# Antibody Fv Mutations Against a Type 1 Fimbrial Protein

Target, a type 1 fimbrial protein from Enterobacterales: MQLNKTLLAAMVSLGMVSAAQASSGKIDFEGEVVDSACSVEAGDLLQSINFGALSQSSLNGGGMSAPEDINIILKNCDTTTLKNATITFGGATGHGDTFGVSGVDNVGVLLQHGGTTIKPGESVDRALIPGDNTLSFQAMAMGDADGTLKPVGTGKFSGTADFKIDYN

Starting Fv, numbered sequentially along each chain: VH: EVQLQQSGAELVRPGASVKLSCTASGFTITGQFMHWVKQRPEQGLEWIGRIYPSSGYTRYAPKFQDKATITADTSSNTAYLQLSSLTSEDTAVYYCTRMGFKDPYSEHYWGQGTTLTVSS VL: DIQMTQTTSSLSASLGDRVTISCRASQDIRRYLNWYQQKPDGTVKLLIYYASNLESGVPSRFSGSGSGTDYSLTISNLEQEDIATYFCQQQYGEPVTFGGGTKLEIK

Backbone model:
Amino acid sequence: MQLNKTLLAAMVSLGMVSAAQASSGKIDFEGEVVDSACSVEAGDLLQSINFGALSQSSLNGGGMSAPEDINIILKNCDTTTLKNATITFGGATGHGDTFGVSGVDNVGVLLQHGGTTIKPGESVDRALIPGDNTLSFQAMAMGDADGTLKPVGTGKFSGTADFKIDYN
Amino acid sequence: EVQLQQSGAELVRPGASVKLSCTASGFTITGQFMHWVKQRPEQGLEWIGRIYPSSGYTRYAPKFQDKATITADTSSNTAYLQLSSLTSEDTAVYYCTRMGFKDPYSEHYWGQGTTLTVSS
Amino acid sequence: DIQMTQTTSSLSASLGDRVTISCRASQDIRRYLNWYQQKPDGTVKLLIYYASNLESGVPSRFSGSGSGTDYSLTISNLEQEDIATYFCQQQYGEPVTFGGGTKLEIK
Repeated sequence: MQLNKTLLAAMVSLGMVSAAQASSGKIDFEGEVVDSACSVEAGDLLQSINFGALSQSSLNGGGMSAPEDINIILKNCDTTTLKNATITFGGATGHGDTFGVSGVDNVGVLLQHGGTTIKPGESVDRALIPGDNTLSFQAMAMGDADGTLKPVGTGKFSGTADFKIDYN
Repeated sequence: EVQLQQSGAELVRPGASVKLSCTASGFTITGQFMHWVKQRPEQGLEWIGRIYPSSGYTRYAPKFQDKATITADTSSNTAYLQLSSLTSEDTAVYYCTRMGFKDPYSEHYWGQGTTLTVSS
Repeated sequence: DIQMTQTTSSLSASLGDRVTISCRASQDIRRYLNWYQQKPDGTVKLLIYYASNLESGVPSRFSGSGSGTDYSLTISNLEQEDIATYFCQQQYGEPVTFGGGTKLEIK
């Protein structure tokens, strides 16, 4: 961070009035040029899903929250040489096929594409069309199947899934 | 070709139990939910419940909690619906289905239905 | 439980007509709404998923719309094969629930 001093140099025989205040700022330009079939919307690279307040009884015994939408838009796809995208999801493992979270016991996040579960470490393949391709996913908070011995805890939970897109 | 093939029609007596089957071809039943739906001629469609076959997780509509048991056999790619203590109210067509979600890659399939008649 | 209401239980229309079938949810279902066609022989076919997405192989004369609690199915240029009962279904919350159905007849 640069400390900027703006000097007002106006020296005449009379006393100076207070120097003008100057505001300075900077505009950062960042980006990446990659060898890929598509670009990804910047907002889609970092998304946040909030499940709100979920009742313990709604999740216990393999219960599930309403779905939360996740969309990833592959922009301006050029399918002349690369015709498919493979999206790989990573994250901690939870109970069963869910992604793991911290803060609350016996709850995980089930991630689905078209009704098919994506486990931590798994991939989805999709054929691309020229132009924009929207990849849609649904996330649900889900309790452990054994609601008696592994009841869902209370409190705030959080977790992270990362994704990588490869073209072929 | 994707297909959900359900077992044949059943005629059973009140008080008995019955087990209906739904075998998938063209996809594996693991990694998604399989659902069962009841239809009586004048009462529309009712969701019975669903199973997640990989783990056996089940959820039922409240009115079917003590009537229905949903199971799956991943080795035979088959979901099952067992109905107990049958009454005339259980006379219906029963469908199995795979329900997709949002987006053009969603996969939705319905079985042909199984007619159950409960008659003394 | 989320209640799904189709207020019109039967509907008569002529070939070539445009018909609209309404469906109301008792709460916001965030467009997780499907439309099914059931033929007289009992065959059930998905027409529309997620309120407005046309299922593969379904003719483009079928369309869906709506959000929140109010949804509709529109059939343009009605054909003889469209004689069926039409059900809406929410897939937002468990238990999954269906509308009561709208029987369409060609006069």

All structures and binding outcomes here were computed rather than measured.

## Candidate 1

Heavy-chain Y57R, F101D and S106K with light-chain Y50F were predicted to be severely damaging. Heavy-chain Tyr57 had hydrogen-bonded to target His95, and Phe101 had rested against target Pro67 and Gln138; the other two positions made only marginal contact. No reliable complex emerged, possibly because charges replaced two packed rings.

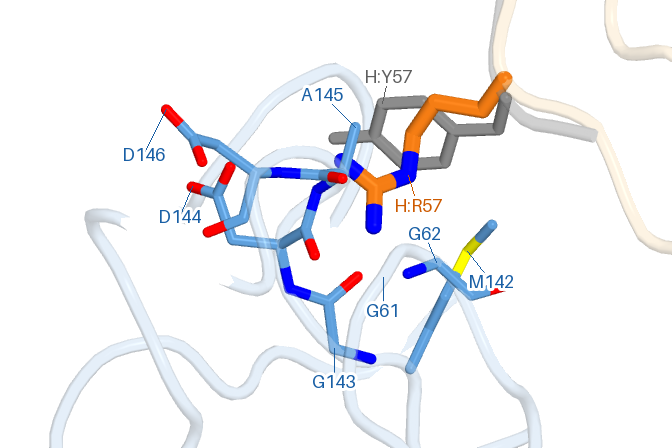
Heavy-chain Y57R overlaid on the earlier pose near target Gly62, Met142 and Ala145, with the old side chain gray, the new orange and the target blue. Dashes in these pictures mark polar contacts in a single prediction; only those that persist from model to model count as bonds in the text.

## Candidate 2

Heavy-chain Y105D and light-chain E94I were expected to reduce affinity. Heavy-chain Tyr105 had lain against target Arg126, while light-chain Glu94 only grazed target Met64. Although aspartate could in principle pair with arginine, the binding geometry became uncertain.

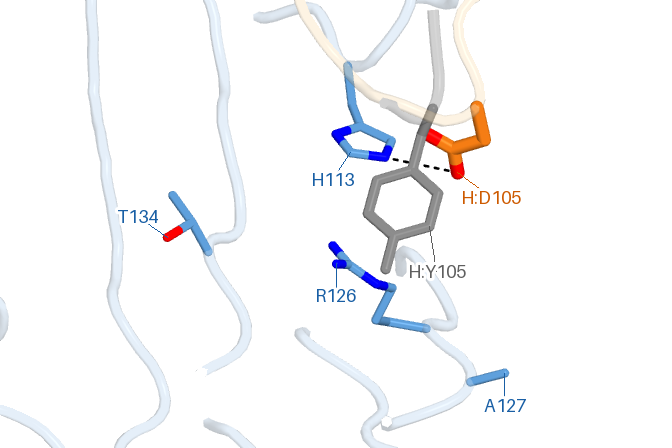
Heavy-chain Y105D near target His113 and Arg126.

## Candidate 3

Combining heavy-chain Y52K, Y57V and R98D with light-chain E94L was expected to reduce affinity sharply. The mutations removed hydrogen-bonding groups from heavy-chain Tyr52 (to target Asp97 and Thr117), Tyr57 (to His95) and Arg98 (to Thr116). The Fv could not be placed reliably, and no single mutation could be blamed.

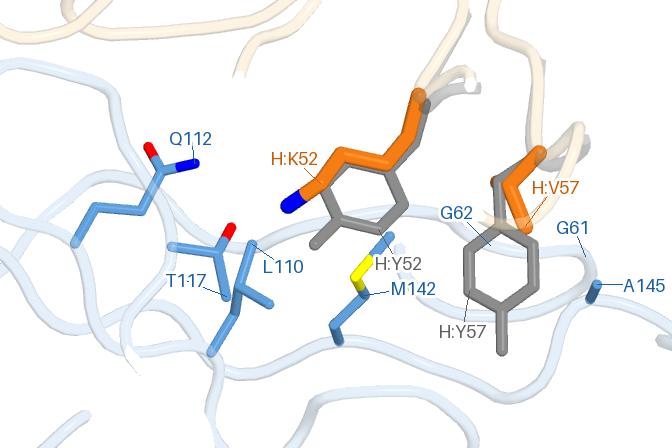
Heavy-chain Y57V and Y52K overlaid on the earlier pose near target Thr117, Met142 and Ala145.

## Candidate 4

Heavy-chain S54H, G100Y and K102N plus light-chain Y32N were predicted to be highly damaging. Target Asp69 had formed a salt bridge with heavy-chain Lys102 and a hydrogen bond with light-chain Tyr32. Replacing both partners with short, neutral asparagines may explain why no dependable model resulted, although the added bulk at heavy-chain 54 and 100 could also have contributed.

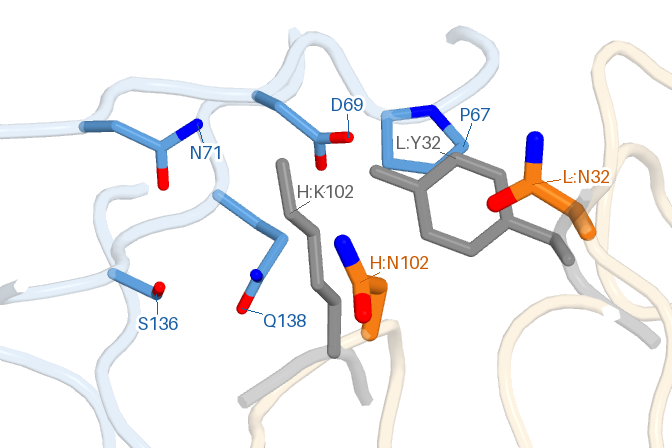
Heavy-chain K102N and light-chain Y32N near target Pro67, Asp69 and Asn71.

## Candidate 5

Heavy-chain G31A, F33L and D103K with light-chain Y32F were expected to reduce affinity greatly, leaving the binding mode unresolved. Light-chain Y32F removed the hydroxyl that bonded to target Asp69, and heavy-chain D103K reversed a charge beside target His113. Heavy-chain Gly31 had bonded to target Thr117, and Phe33 had contacted Met64, Leu110 and Met142. The four effects could not be separated.

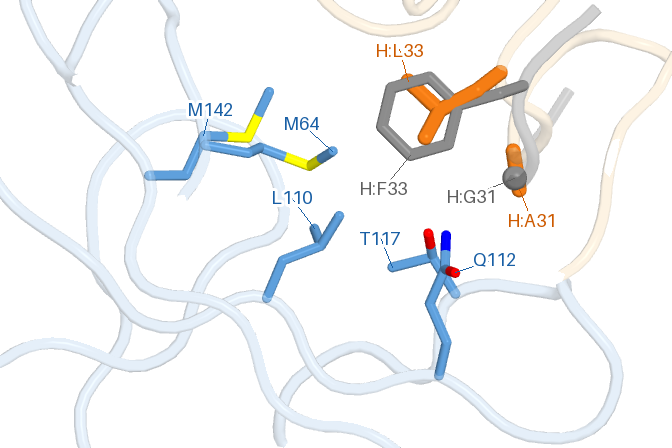
Heavy-chain G31A and F33L near target Met64, Leu110 and Thr117.

## Candidate 6

Heavy-chain S55Q was predicted to be advantageous and was carried forward. Ser55 in CDR-H2 had made no consistent contact, whereas glutamine settled against target Gly96. The longer, neutral side chain probably bridged a gap to this loop.

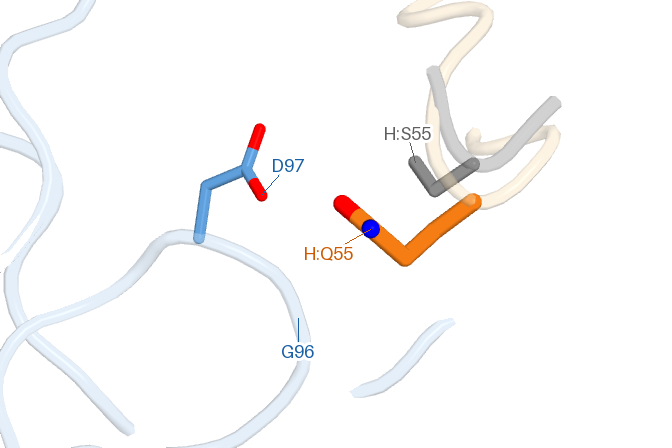
Heavy-chain S55Q near target Gly96 and Asp97.

## Candidate 7

Against the best design so far, heavy-chain R50Y and R59N were predicted to be very damaging. These CDR-H2 arginines had hydrogen-bonded to the target backbone at Gly62 and Ser58, respectively. Long hydrogen-bond donors suit exposed backbone carbonyls, and losing both plausibly left the complex ill-defined.

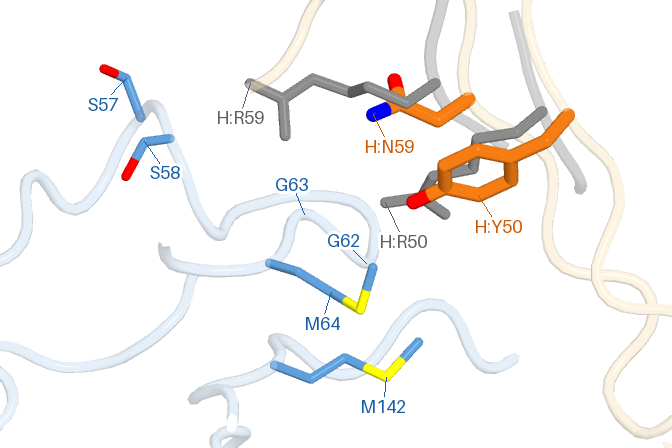
Heavy-chain R59N and R50Y near target Ser58 and Gly62.

## Candidate 8

Heavy-chain Q55N, F101E and S106A with light-chain Y32R were expected to reduce affinity substantially, and gave no trustworthy structure. Heavy-chain Phe101 and light-chain Tyr32 had both covered target Pro67 and Gln138, an uncharged patch probably ill-suited to charged replacements. The mutations also shortened heavy-chain Gln55 and Ser106, which had contacted target Gly96 and Gly114.

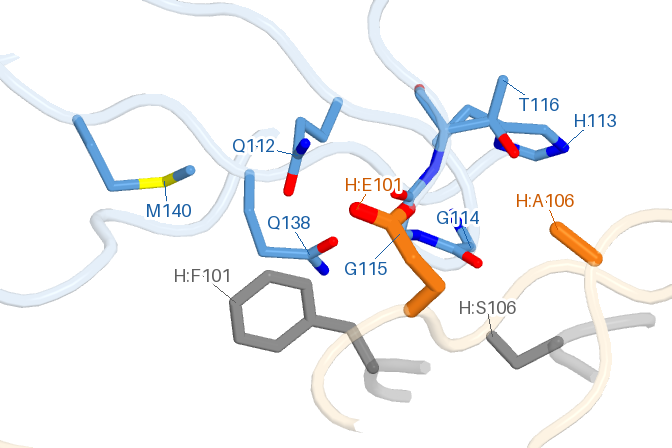
Heavy-chain F101E and S106A overlaid on the earlier pose near target Gly114, Gln138 and Met140.

## Candidate 9

Heavy-chain Q32L and Y52W were predicted to be damaging. Position 32 stayed peripheral. Trp52 extended its packing to target Thr98 and Met142 but lost tyrosine's hydrogen bonds to Asp97 and Thr117. Heavy-chain Phe101 also left target Pro67, and Lys102 lost its bond to Asn71. The extra nonpolar surface apparently did not compensate.

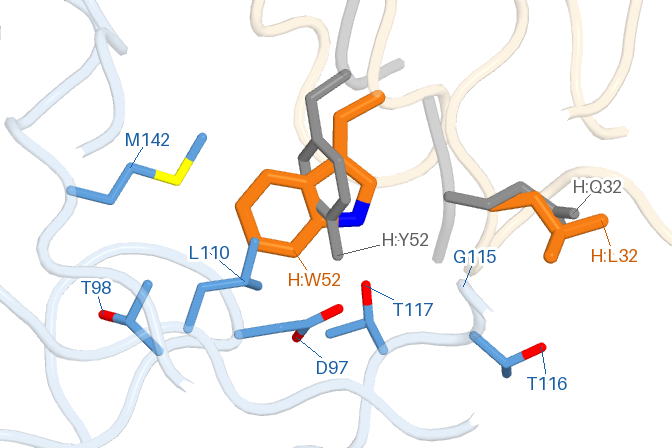
Heavy-chain Y52W and Q32L near target Asp97, Thr116 and Thr117.

## Candidate 10

Heavy-chain Y52R alone was expected to reduce affinity severely. Tyr52 had packed against target Asp97, Leu110 and Thr117 while hydrogen-bonding to Asp97 and Thr117. Arginine gave no credible complex despite the nearby acid, suggesting that the site needed a ring and hydroxyl together more than an opposite charge.

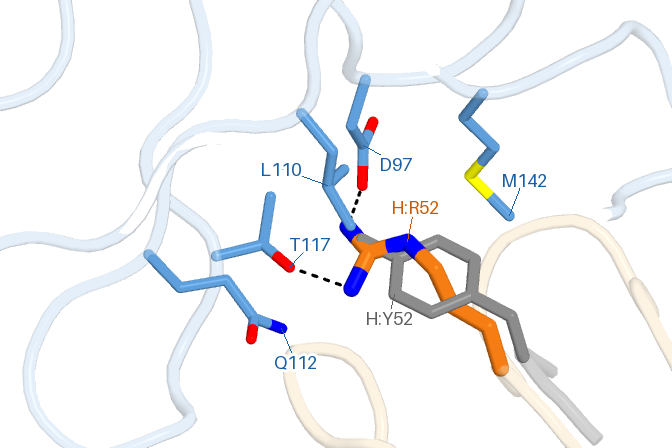
Heavy-chain Y52R near target Asp97, Leu110 and Thr117.

## Candidate 11

Heavy-chain F33L, R59Y and D103R with light-chain Y50W were predicted to be strongly damaging. In the heavy chain, Leu33 contacted only target Met64, Tyr59 lost the backbone bond to target Ser58, and Arg103 gave up aspartate's salt bridge with target Arg126. Light-chain Trp50 found no lasting partner. The lost polar contacts and a like charge near Arg126 were plausible causes.

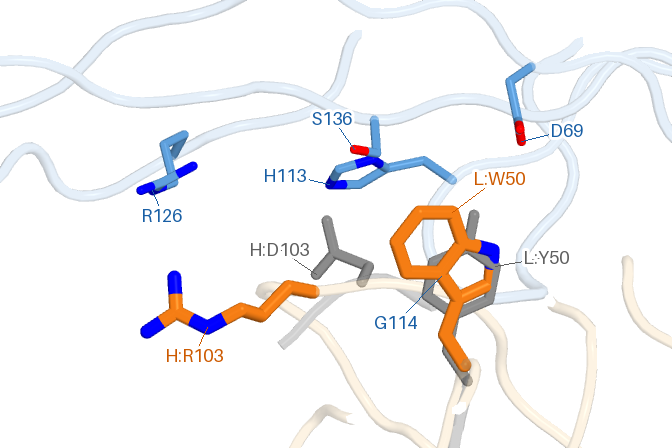
Heavy-chain D103R and light-chain Y50W near target Asp69, Arg126 and Ser136.

## Candidate 12

Heavy-chain G31R and Y57S were expected to enhance affinity, and both were retained. Arg31 in CDR-H1 kept the backbone hydrogen bonds to target Thr117, packed against Thr117 and the like-charged Lys119, and formed a salt bridge with Glu122. Ser57 gave up tyrosine's bond to target His95 and packed only against Ala145, while heavy-chain Gln55 gained a bond to the target Asp97 backbone. The salt bridge was a plausible benefit, but neither mutation was tested alone.

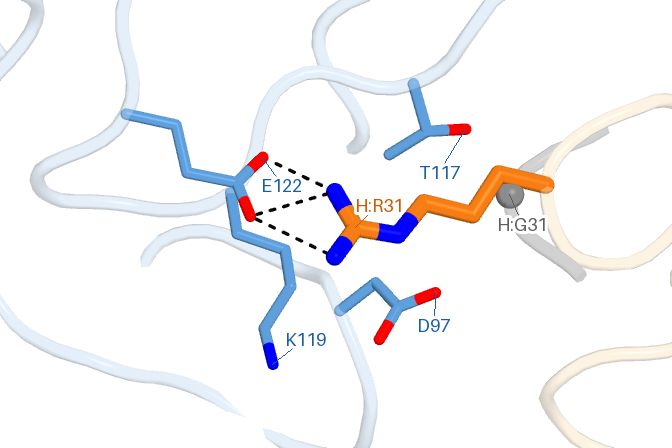
Heavy-chain G31R near target Thr117, Lys119 and Glu122.

## Candidate 13

Heavy-chain E107K and H108F with light-chain E94D and P95Y were predicted to be advantageous, giving a new best design so far. Light-chain Asp94 in CDR-L3 kept glutamate's packing against target Met64 and added a hydrogen bond to its backbone, perhaps because the shorter side chain fitted better. The other three positions made little or no contact, so their contributions were unclear.

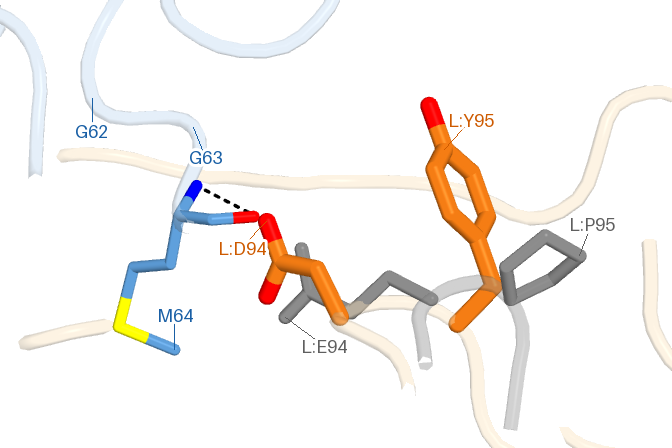
Light-chain E94D and P95Y near target Gly62, Gly63 and Met64.

## Candidate 14

Heavy-chain F101L and K107R were predicted to be tolerated, with no clear gain, and were not kept. Leu101 still met target Gln138 but no longer Gly115, and Arg107 lay clear of the target. Heavy-chain Arg98 lost its contacts with target Gly115 and Thr116. Nonpolar character at 101 thus seemed more important than the ring.

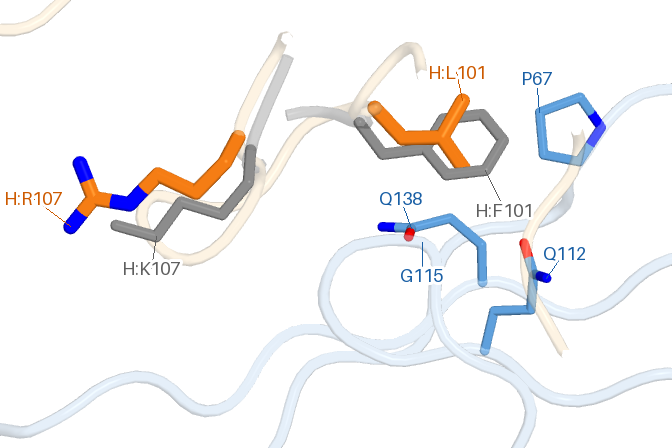
Heavy-chain F101L and K107R near target Gly115 and Gln138.

## Candidate 15

Heavy-chain R31H, F33W and Q55N with light-chain D94K were expected to reduce affinity markedly. The model did not settle on a binding mode. Heavy-chain Arg31's salt bridge to target Glu122 and light-chain Asp94's bond to the target Met64 backbone were probably lost. Tryptophan may also have crowded the Met64–Leu110 patch, and asparagine may have fallen short of Gly96.

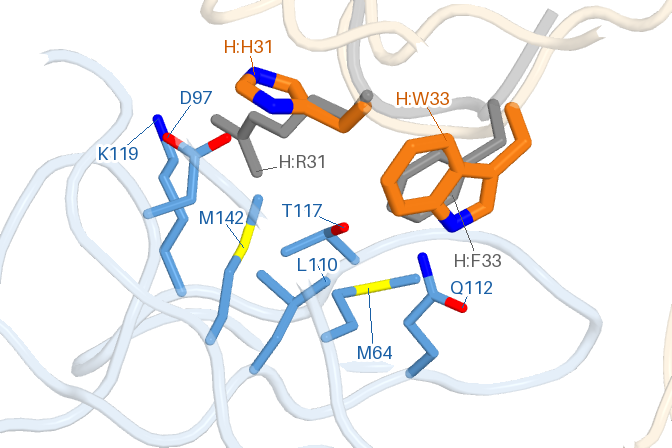
Heavy-chain R31H and F33W near target Met64, Leu110 and Thr117.

## Candidate 16

Heavy-chain R31K, Q32E, F33Y and T58Q were predicted to be severely damaging, with no convincing placement of the Fv. Lysine kept Arg31's charge but not its guanidinium group, Q32E put an acid where glutamine had bonded to target Thr116, and F33Y added a hydroxyl near target Met64 and Leu110. Thr58 had been peripheral. Any of the three adjacent CDR-H1 mutations could have disturbed the fit.

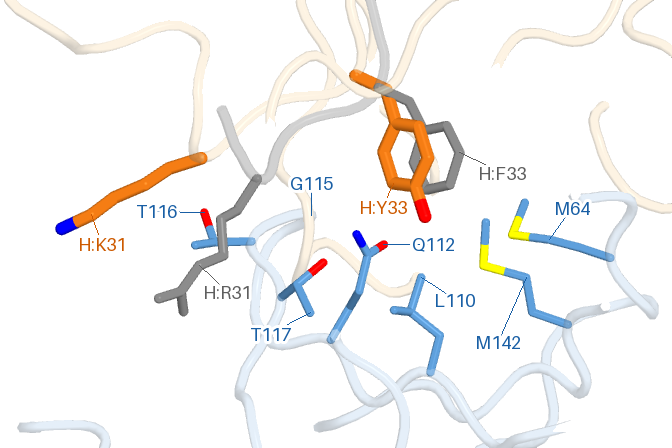
Heavy-chain R31K and F33Y overlaid on the earlier pose near target Met64, Leu110 and Thr117.

## Candidate 17

Heavy-chain F33L alone was expected to enhance affinity and was kept. Leucine retained target Met64 but released Leu110 and Gln112, while heavy-chain Tyr52 gained contact with Met64. The smaller side chain may have let Tyr52 sit closer. Candidates 5 and 11 had also carried F33L, so their losses probably arose from the accompanying mutations or the different background.

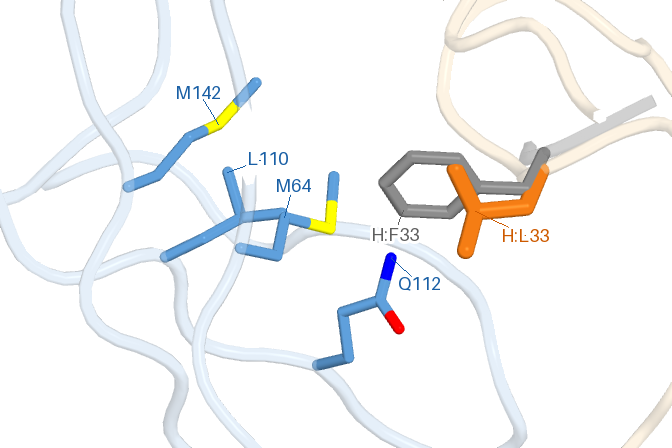
Heavy-chain F33L near target Met64, Leu110 and Gln112.

## Final design and target preferences

Candidate 17 was the best overall, with a confidently modelled interface and predicted binding far better than the starting Fv's. It carried heavy-chain G31R, F33L, S55Q, Y57S, E107K and H108F, and light-chain E94D and P95Y.

Final sequence: VH: EVQLQQSGAELVRPGASVKLSCTASGFTITRQLMHWVKQRPEQGLEWIGRIYPSQGSTRYAPKFQDKATITADTSSNTAYLQLSSLTSEDTAVYYCTRMGFKDPYSKFYWGQGTTLTVSS VL: DIQMTQTTSSLSASLGDRVTISCRASQDIRRYLNWYQQKPDGTVKLLIYYASNLESGVPSRFSGSGSGTDYSLTISNLEQEDIATYFCQQQYGDYVTFGGGTKLEIK

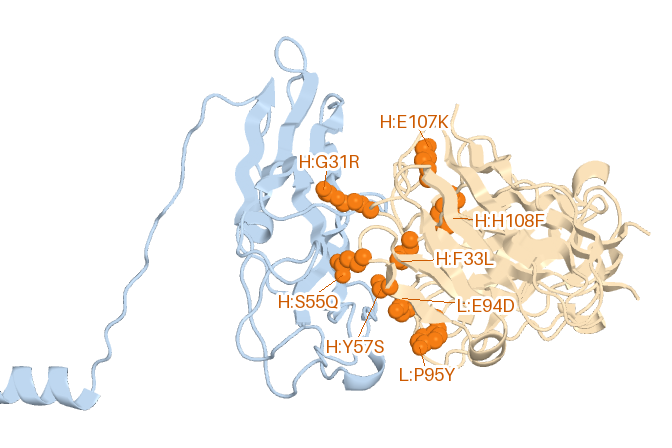
The final complex, with the target pale blue, the binder pale orange and mutated side chains as orange spheres.

Single mutations gave the clearest evidence. In the heavy chain, the predictions favored tyrosine at 52 for target Asp97 and Thr117, a compact hydrophobic residue at 33 against Met64, and glutamine over serine at 55.

Combined mutations and modelled contacts also supported heavy-chain arginines at 31, reaching target Glu122, and at 50 and 59, bonding to the Ser58–Gly62 backbone. A nonpolar residue at heavy-chain 101 suited target Gln138, and Tyr105 lay against Arg126. Target Asp69 was served by heavy-chain Lys102 and light-chain Tyr32, and the Met64 backbone by light-chain Asp94.

The predictions disfavored replacing heavy-chain Tyr52, even with a charge complementary to the target. Less certainly, they argued against acids at heavy-chain 101, bases at 103, larger rings at 33, and removing the hydrogen-bond donors that faced target Asp69 and the Ser58–Gly62 backbone.